Student: A tyrosine stands out at this site, on a helix beside a leucine. The target is a bacterial restriction endonuclease subunit S, possibly just one domain of it.

Target sequence: MEERKEYRIGELYNVQNGLSKGGEFFGTGYPFVSFKTVFNNYFLPVSILDLAETSEVDRIKYSVKRGDILITRTSETAEELGMSCVALSDMPNATYNGFCKRLRPCHNDIVLPEYIGYLFRSKAIRSIFNSLSSMTTRASLRNDDLLGIKLSLPTINEQKKVASILRTIDTKIELNRRINDNLKATAA

Starting minibinder: MSVEEQMEEFIELLSEDFGDAEFLIERAKRALEEYRKTGDEKKLRRDLLELRDDLIVFFIEGKEEE

In silico complex, binder last:
Amino acid sequence: MEERKEYRIGELYNVQNGLSKGGEFFGTGYPFVSFKTVFNNYFLPVSILDLAETSEVDRIKYSVKRGDILITRTSETAEELGMSCVALSDMPNATYNGFCKRLRPCHNDIVLPEYIGYLFRSKAIRSIFNSLSSMTTRASLRNDDLLGIKLSLPTINEQKKVASILRTIDTKIELNRRINDNLKATAA
Amino acid sequence: MSVEEQMEEFIELLSEDFGDAEFLIERAKRALEEYRKTGDEKKLRRDLLELRDDLIVFFIEGKEEE
Repeated sequence: MEERKEYRIGELYNVQNGLSKGGEFFGTGYPFVSFKTVFNNYFLPVSILDLAETSEVDRIKYSVKRGDILITRTSETAEELGMSCVALSDMPNATYNGFCKRLRPCHNDIVLPEYIGYLFRSKAIRSIFNSLSSMTTRASLRNDDLLGIKLSLPTINEQKKVASILRTIDTKIELNRRINDNLKATAA
Repeated sequence: MSVEEQMEEFIELLSEDFGDAEFLIERAKRALEEYRKTGDEKKLRRDLLELRDDLIVFFIEGKEEE
């Protein structure tokens, strides 16, 4: 048995819904993390090209910082609920889509963002999200269900070791979620 | 980088630093040998994606190969 400890997500993160705006507010302004960006990426891209007209209050309340997990909270299918995207750096002035939740870490000595990005996309964790969504006609992620999910985590040093190899492989070989989702079409 | 080169780098990276993932290394080598005989790039790409997913299971979930 590896040296792993169990935590509930709610012990490690605070949850918040994202920013909802009408379509007329998009296209100009400040960086805005779209639903599609969260859905398609294990890790937030270094550059956010989508823009939204946001107030300073919005940018403070709906901020995106290193370690934040952005998670889709709605989907048309059970297999697509709870798709995660982890920020590896602070994203100045960025906000995130209202159909996503933000999990902000409160114990950085227990969770490494680089490791968590792979964990939340793993088959085991995906299976848990799929189970939560099968109980409704429209898949929707409830806070109580999300915060109650148990994670089995190794030590922070082991997380660093594992994340280092996975990041190296993905960076050099360009193997990421986009490649897996494009089994019908190939992504380099 | 071609899929063949990607598989070669996968093997090299794992062989240098992570010999305890030897079953994945051997699977990758077999997939590459099969590709060199058949030329089936689509199958090699599928094999690589499956190996990468199984690497995540091995390191993230802590499970041995099934």

How do the two fit together?

Tutor: That tyrosine is the target's Tyr118. The binder's third helix lies against it and Leu166, while its first helix covers the target's Ile169 and Ile173. All structures and outcomes here are computed predictions, and none comes from an assay.

Student: The first step mutates the binder's Gln6 to Glu, Phe10 to Glu, Leu13 to Phe and Leu49 to Ala. What happens?

Tutor: The set is expected to hurt. The original residues cover the target's Thr168, Ile169, Ile173 and Leu175, and the variant has no reliable placement. Putting a charge against Ile169 may be costly, but these mutations cannot be judged separately.

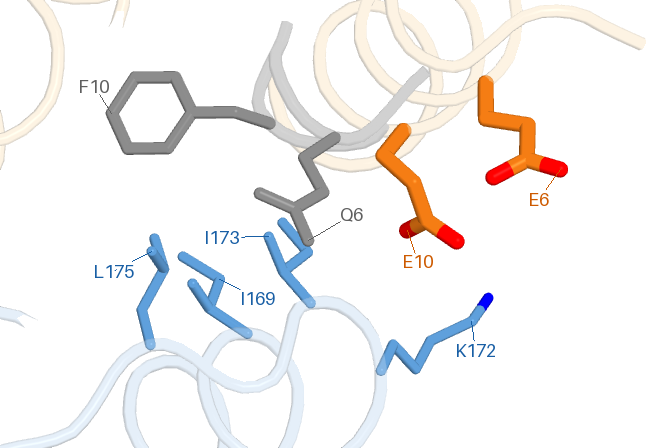
Phe10 to Glu and Gln6 to Glu on the earlier pose near Ile169 and Ile173, with old side chains gray, new ones orange and target residues blue. Dashes in these pictures mark polar contacts in a single prediction; the text follows the consensus of the predictions, so the two can differ.

Student: What about Phe18 to Ala with Phe59 to Leu?

Tutor: This pair is computed to be favorable and becomes the running best. Ala18 gives up the target's Lys161 and only grazes Ile165. Leu59, however, reaches Val162, Ile165 and Leu166, where the ring meets only Val162, so a branched side chain may fit better. The binder's Glu9 and Lys63 also gain salt bridges to the target's Lys172 and Glu158.

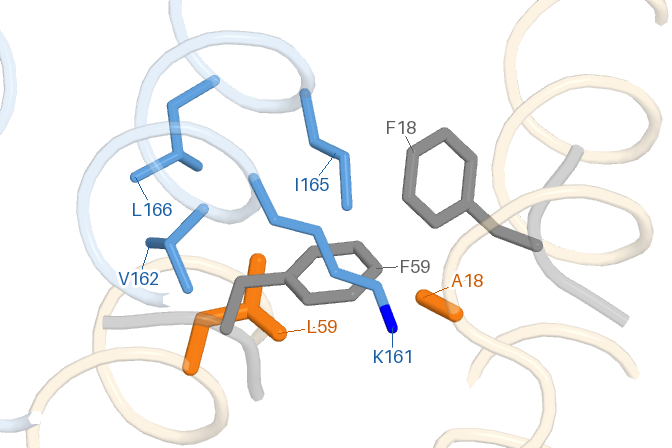
Phe59 to Leu and Phe18 to Ala, with the target's Lys161, Val162, Ile165 and Leu166.

Student: From there, Leu55 to Ala and Ile60 to Lys?

Tutor: They are expected to hurt badly. In the running best, Leu55 rests on the target's Leu166, and Ile60 nestles among Tyr115, Tyr118, Leu119 and Leu166. The variant finds no dependable pose, plausibly because it strips away nonpolar surface and brings a charge into a greasy pocket.

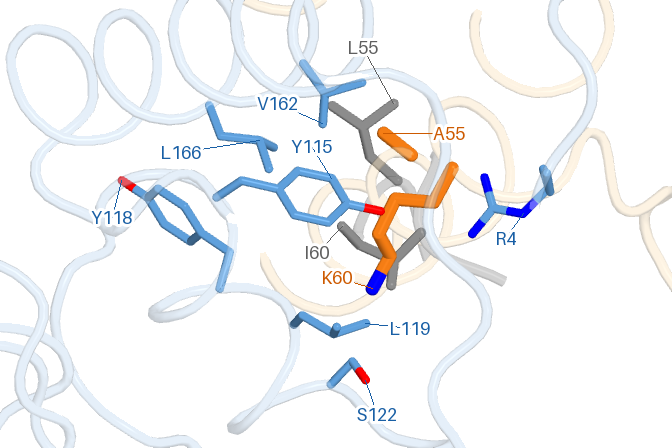
Ile60 to Lys and Leu55 to Ala, with the target's Tyr115, Tyr118, Leu119 and Leu166.

Student: And Leu48 to Phe, Ile56 to Leu, Ile60 to Gln and Glu61 to Asn?

Tutor: Together they are computed to be strongly unfavorable. The old residues touch the target's Ile173, the pocket around Tyr118, and Ser122 through Ala124. With the new pose uncertain, I can only suspect that polar Gln60 suits the pocket poorly.

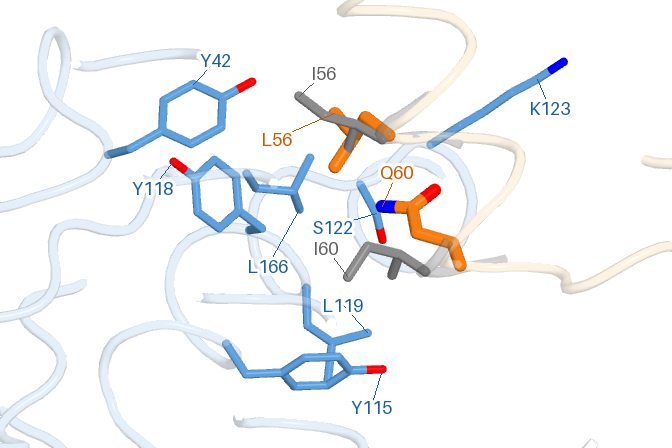
Ile60 to Gln and Ile56 to Leu on the earlier pose, near the target's Tyr115, Tyr118 and Leu166.

Student: Suppose we return Leu59 to Phe and mutate Lys63 to Asp.

Tutor: That is expected to hurt. Phe59 keeps the target's Val162 and Ile165 but misses Leu166, and Asp63 cannot replace lysine's salt bridge to the acidic Glu158. This agrees with a preference for leucine at 59, though the charge reversal could also be responsible.

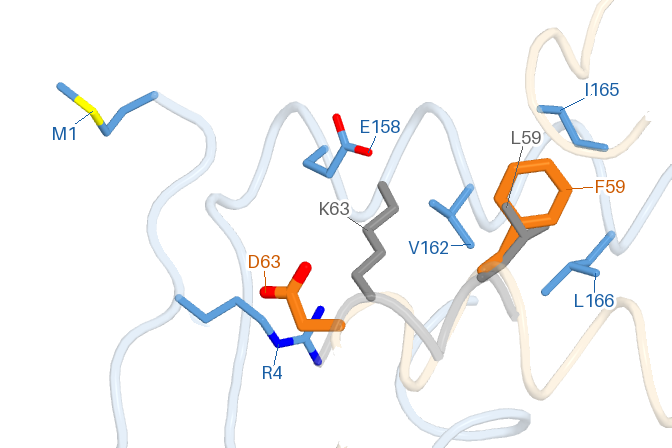
Leu59 to Phe and Lys63 to Asp, with the target's Glu158, Val162, Ile165 and Leu166.

Student: How do Met1 to Asn and Ile56 to Tyr fare?

Tutor: The result is computed to be unfavorable. Asn1 loses methionine's faint contacts, while Tyr56 meets the target's Tyr118 and Leu166 just as isoleucine does. Elsewhere, salt bridges to the target's Lys172 and Asp170 disappear, and the binder's Phe10 leaves Ile169. The larger ring may nudge the binder out of place.

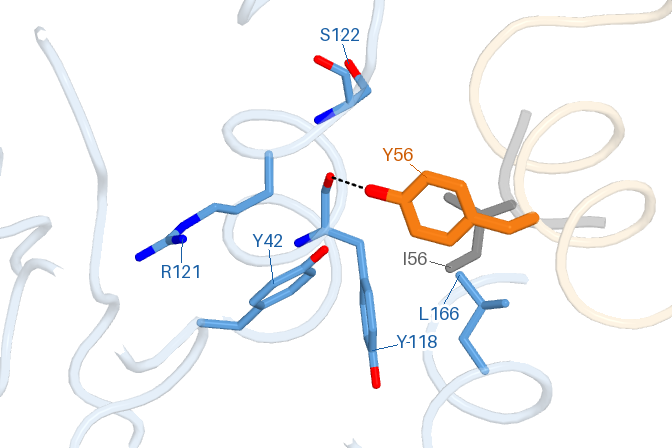
Ile56 to Tyr, with the target's Tyr118 and Leu166.

Student: What do Leu13 to Phe and Glu41 to Lys do?

Tutor: They are expected to hurt a great deal. Phe13 trades the target's Ile169 for Ser164 and Ile165, keeping Thr168, and Lys41 newly touches Asn180. The binder's Leu55 loses Leu166, and salt bridges to the target's Glu158 and Arg4 vanish. Perhaps the ring is too bulky for leucine's place.

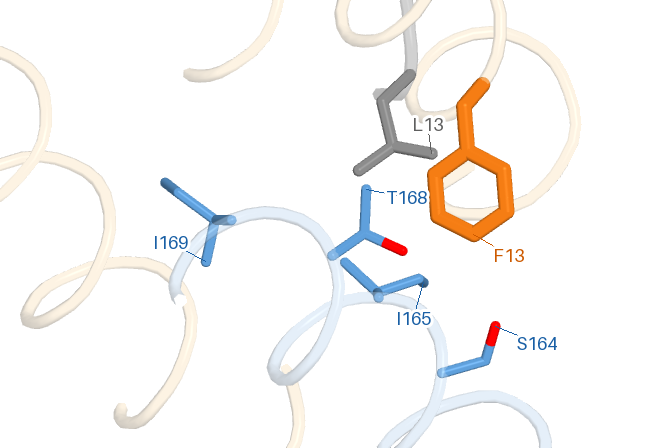
Leu13 to Phe, with the target's Ser164, Ile165, Thr168 and Ile169.

Student: And Ala18 to Pro with Glu61 to Gln?

Tutor: This step is computed to be unfavorable. Glu61 hydrogen-bonds to the target's Ser122 and the backbone of Lys123 and Ala124, whereas Gln61 merely brushes them. Backbone NH groups at the start of a helix welcome a negative charge, which may explain the difference. Pro18 also loses a light touch on Ile165 and could strain its loop.

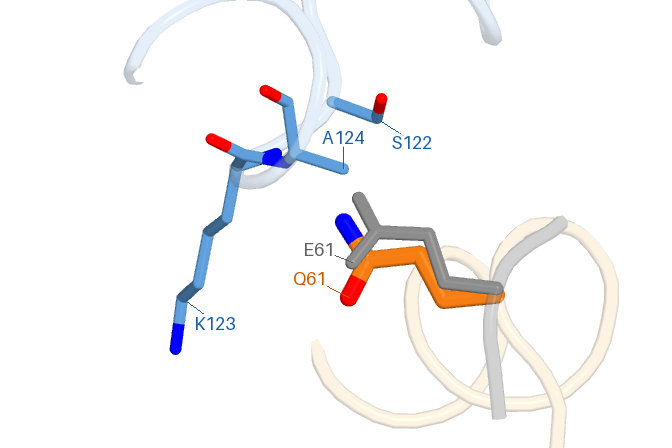
Glu61 to Gln, with the target's Ser122, Lys123 and Ala124.

Student: What if we mutate Leu13 to Glu and Ile60 to Arg?

Tutor: Those are expected to hurt severely. Leu13 normally covers the target's Thr168 and Ile169, and Ile60 fills the pocket by Tyr118. With both charged, no convincing complex emerges, probably because burying charges on nonpolar surfaces is expensive.

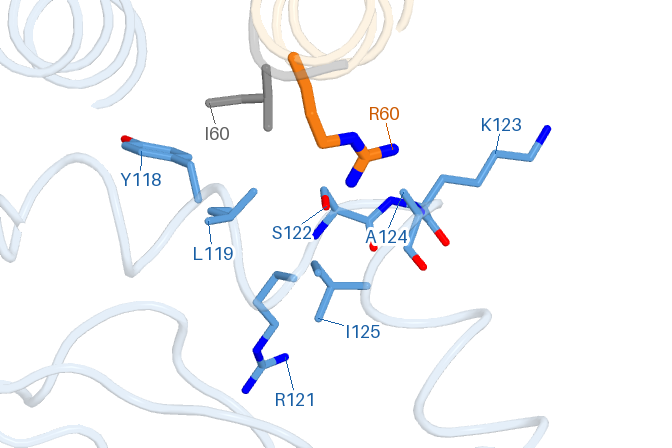
Ile60 to Arg on the earlier pose, near the target's Tyr118, Leu119 and Ser122.

Student: How about Lys42 to Arg and Leu48 to Phe?

Tutor: The pair is computed to be roughly neutral, so the running best stays. Neither residue at 42 holds a steady contact, and Phe48 leans on the target's Ile173 as leucine does. Some polar contacts change elsewhere, but position 48 seems to have room for a ring.

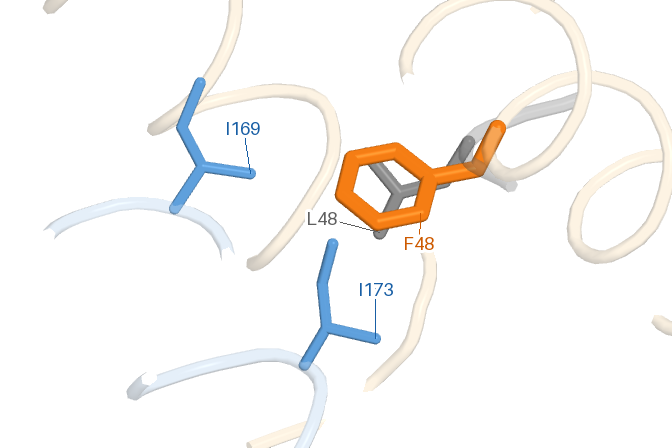
Leu48 to Phe, with the target's Ile169 and Ile173.

Student: Phe10 to Leu and Ile56 to Val?

Tutor: These smaller side chains are expected to hurt. Leu10 still touches the target's Ile169, while Val56 keeps Leu166 but falls short of Tyr118. With the tyrosine variant in mind, isoleucine may be about the size that position 56 needs, though neither comparison isolates it.

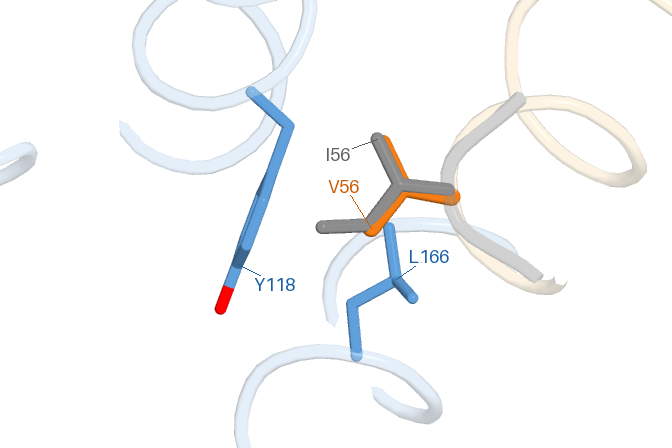
Ile56 to Val, with the target's Tyr118 and Leu166.

Student: What comes of Glu9 to Arg with Glu61 to Met?

Tutor: The combination is computed to be unfavorable. Arg9 replaces a salt bridge to the target's Lys172 with a positive charge close to it. Met61 touches Ala124 but loses glutamate's hydrogen bonds. Either change could account for the result.

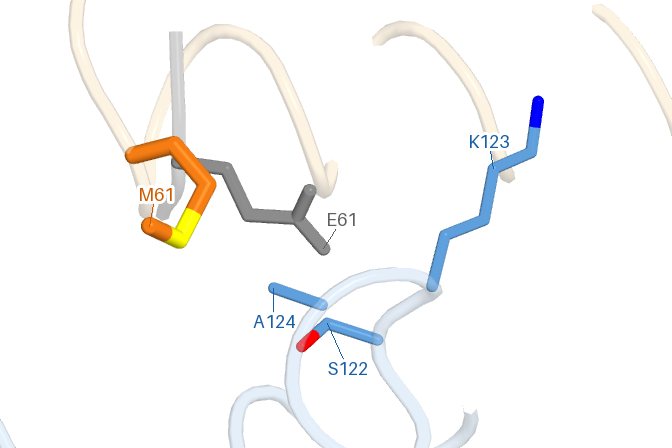
Glu61 to Met, with the target's Ser122, Lys123 and Ala124.

Student: And Glu9 to Phe with Glu50 to Asn?

Tutor: These are expected to help, and they carry forward as the running best. Phe9 gives up the salt bridge but lies against the target's Thr168 and Lys172, whose long carbon chain can support a ring. Position 50 has no steady contact either way, so Phe9 is the likelier contributor, although Asn50 could act through the binder's own fold.

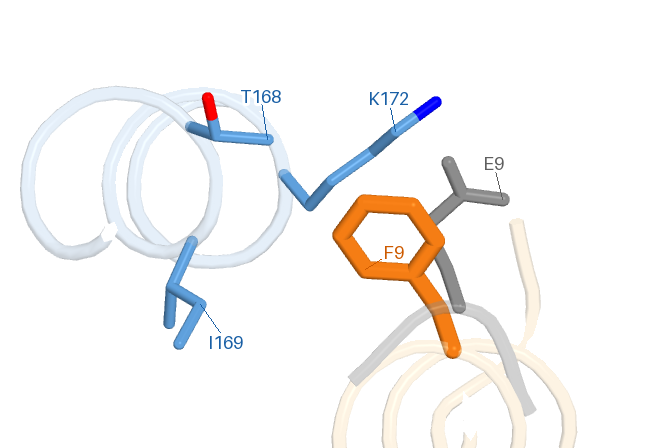
Glu9 to Phe, with the target's Thr168, Ile169 and Lys172.

Student: What about Met1 to Arg, Gln6 to Ser, Arg45 to Trp and Ile60 to Tyr?

Tutor: This group is computed to be unfavorable. Arg1 loses methionine's contact with the target's Lys172, Ser6 hydrogen-bonds to Asn176, and Trp45 removes a positive charge near Arg177 but makes little contact. Tyr60 stays in the pocket, adding Val162 and exchanging a backbone hydrogen bond with Arg4 for a bond to Tyr115's backbone. Meanwhile, the binder's Glu61 loses its bond to Lys123. These mixed changes point to no single cause.

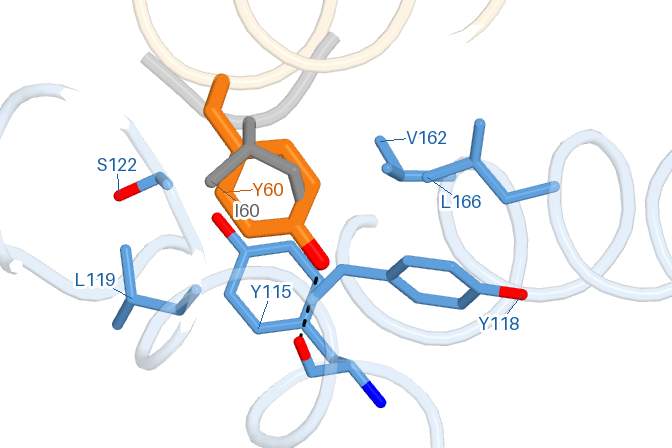
Ile60 to Tyr, with the target's Tyr115, Tyr118, Leu119, Val162 and Leu166.

Student: And Gln6 to Lys, Asp17 to Arg, Tyr35 to Phe and Val57 to Thr?

Tutor: Together they are expected to help, giving a new running best. Lys6 leaves glutamine's partner, the target's Asn176, to rest on Ile173 and hydrogen-bond to its backbone. Arg17 keeps Ile165 and adds a hydrogen bond to Ser164, so longer reach may serve both positions. Position 35 stays clear of the target, and 57 still only skims Lys123. The pose also shifts, bringing the binder's Leu48, Leu49 and Arg52 onto Leu175, so the credit belongs to the set.

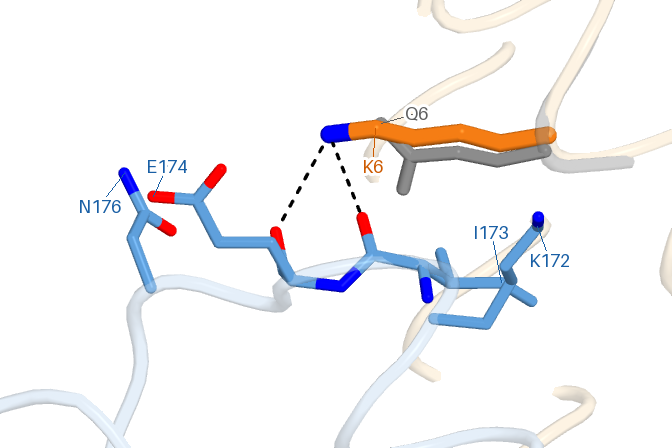
Gln6 to Lys, with the target's Lys172, Ile173 and Asn176.

Student: Which design is best overall?

Tutor: That one, with a confident predicted interface and a large computed gain over the start. It keeps Lys6, Phe9, Arg17, Ala18, Phe35, Asn50, Thr57 and Leu59.

Final sequence: MSVEEKMEFFIELLSERAGDAEFLIERAKRALEEFRKTGDEKKLRRDLLNLRDDLITFLIEGKEEE

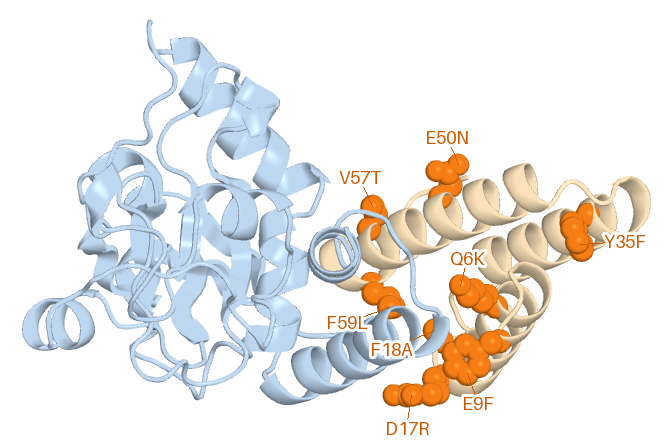
The final complex, with the target pale blue, the binder pale orange and side chains that differ from the start as orange spheres.

Student: So what does this target want from a binder?

Tutor: The predictions favor a nonpolar core of medium, branched side chains: Ile60 among the target's Tyr115, Tyr118 and Leu119, with Leu55, Ile56 and Leu59 around Leu166. The binder's Phe9, Phe10 and Leu13 cover the stretch from Thr168 to Ile173, and Leu48 and Leu49 meet Leu175.

At the rim, they favor polar partners: the binder's Glu61 for Ser122 through Ala124, Arg52 for Asp170, Arg17 for Ser164 and Lys6 for Ile173's backbone.

Although mutations always come in groups here, the predictions argue against charges at binder positions 10, 13 and 60, glutamine at 60, rings at 13, 56 and 59, shrinking 55 or 56, placing Arg9 beside the target's Lys172, and giving up the carboxylate at 61.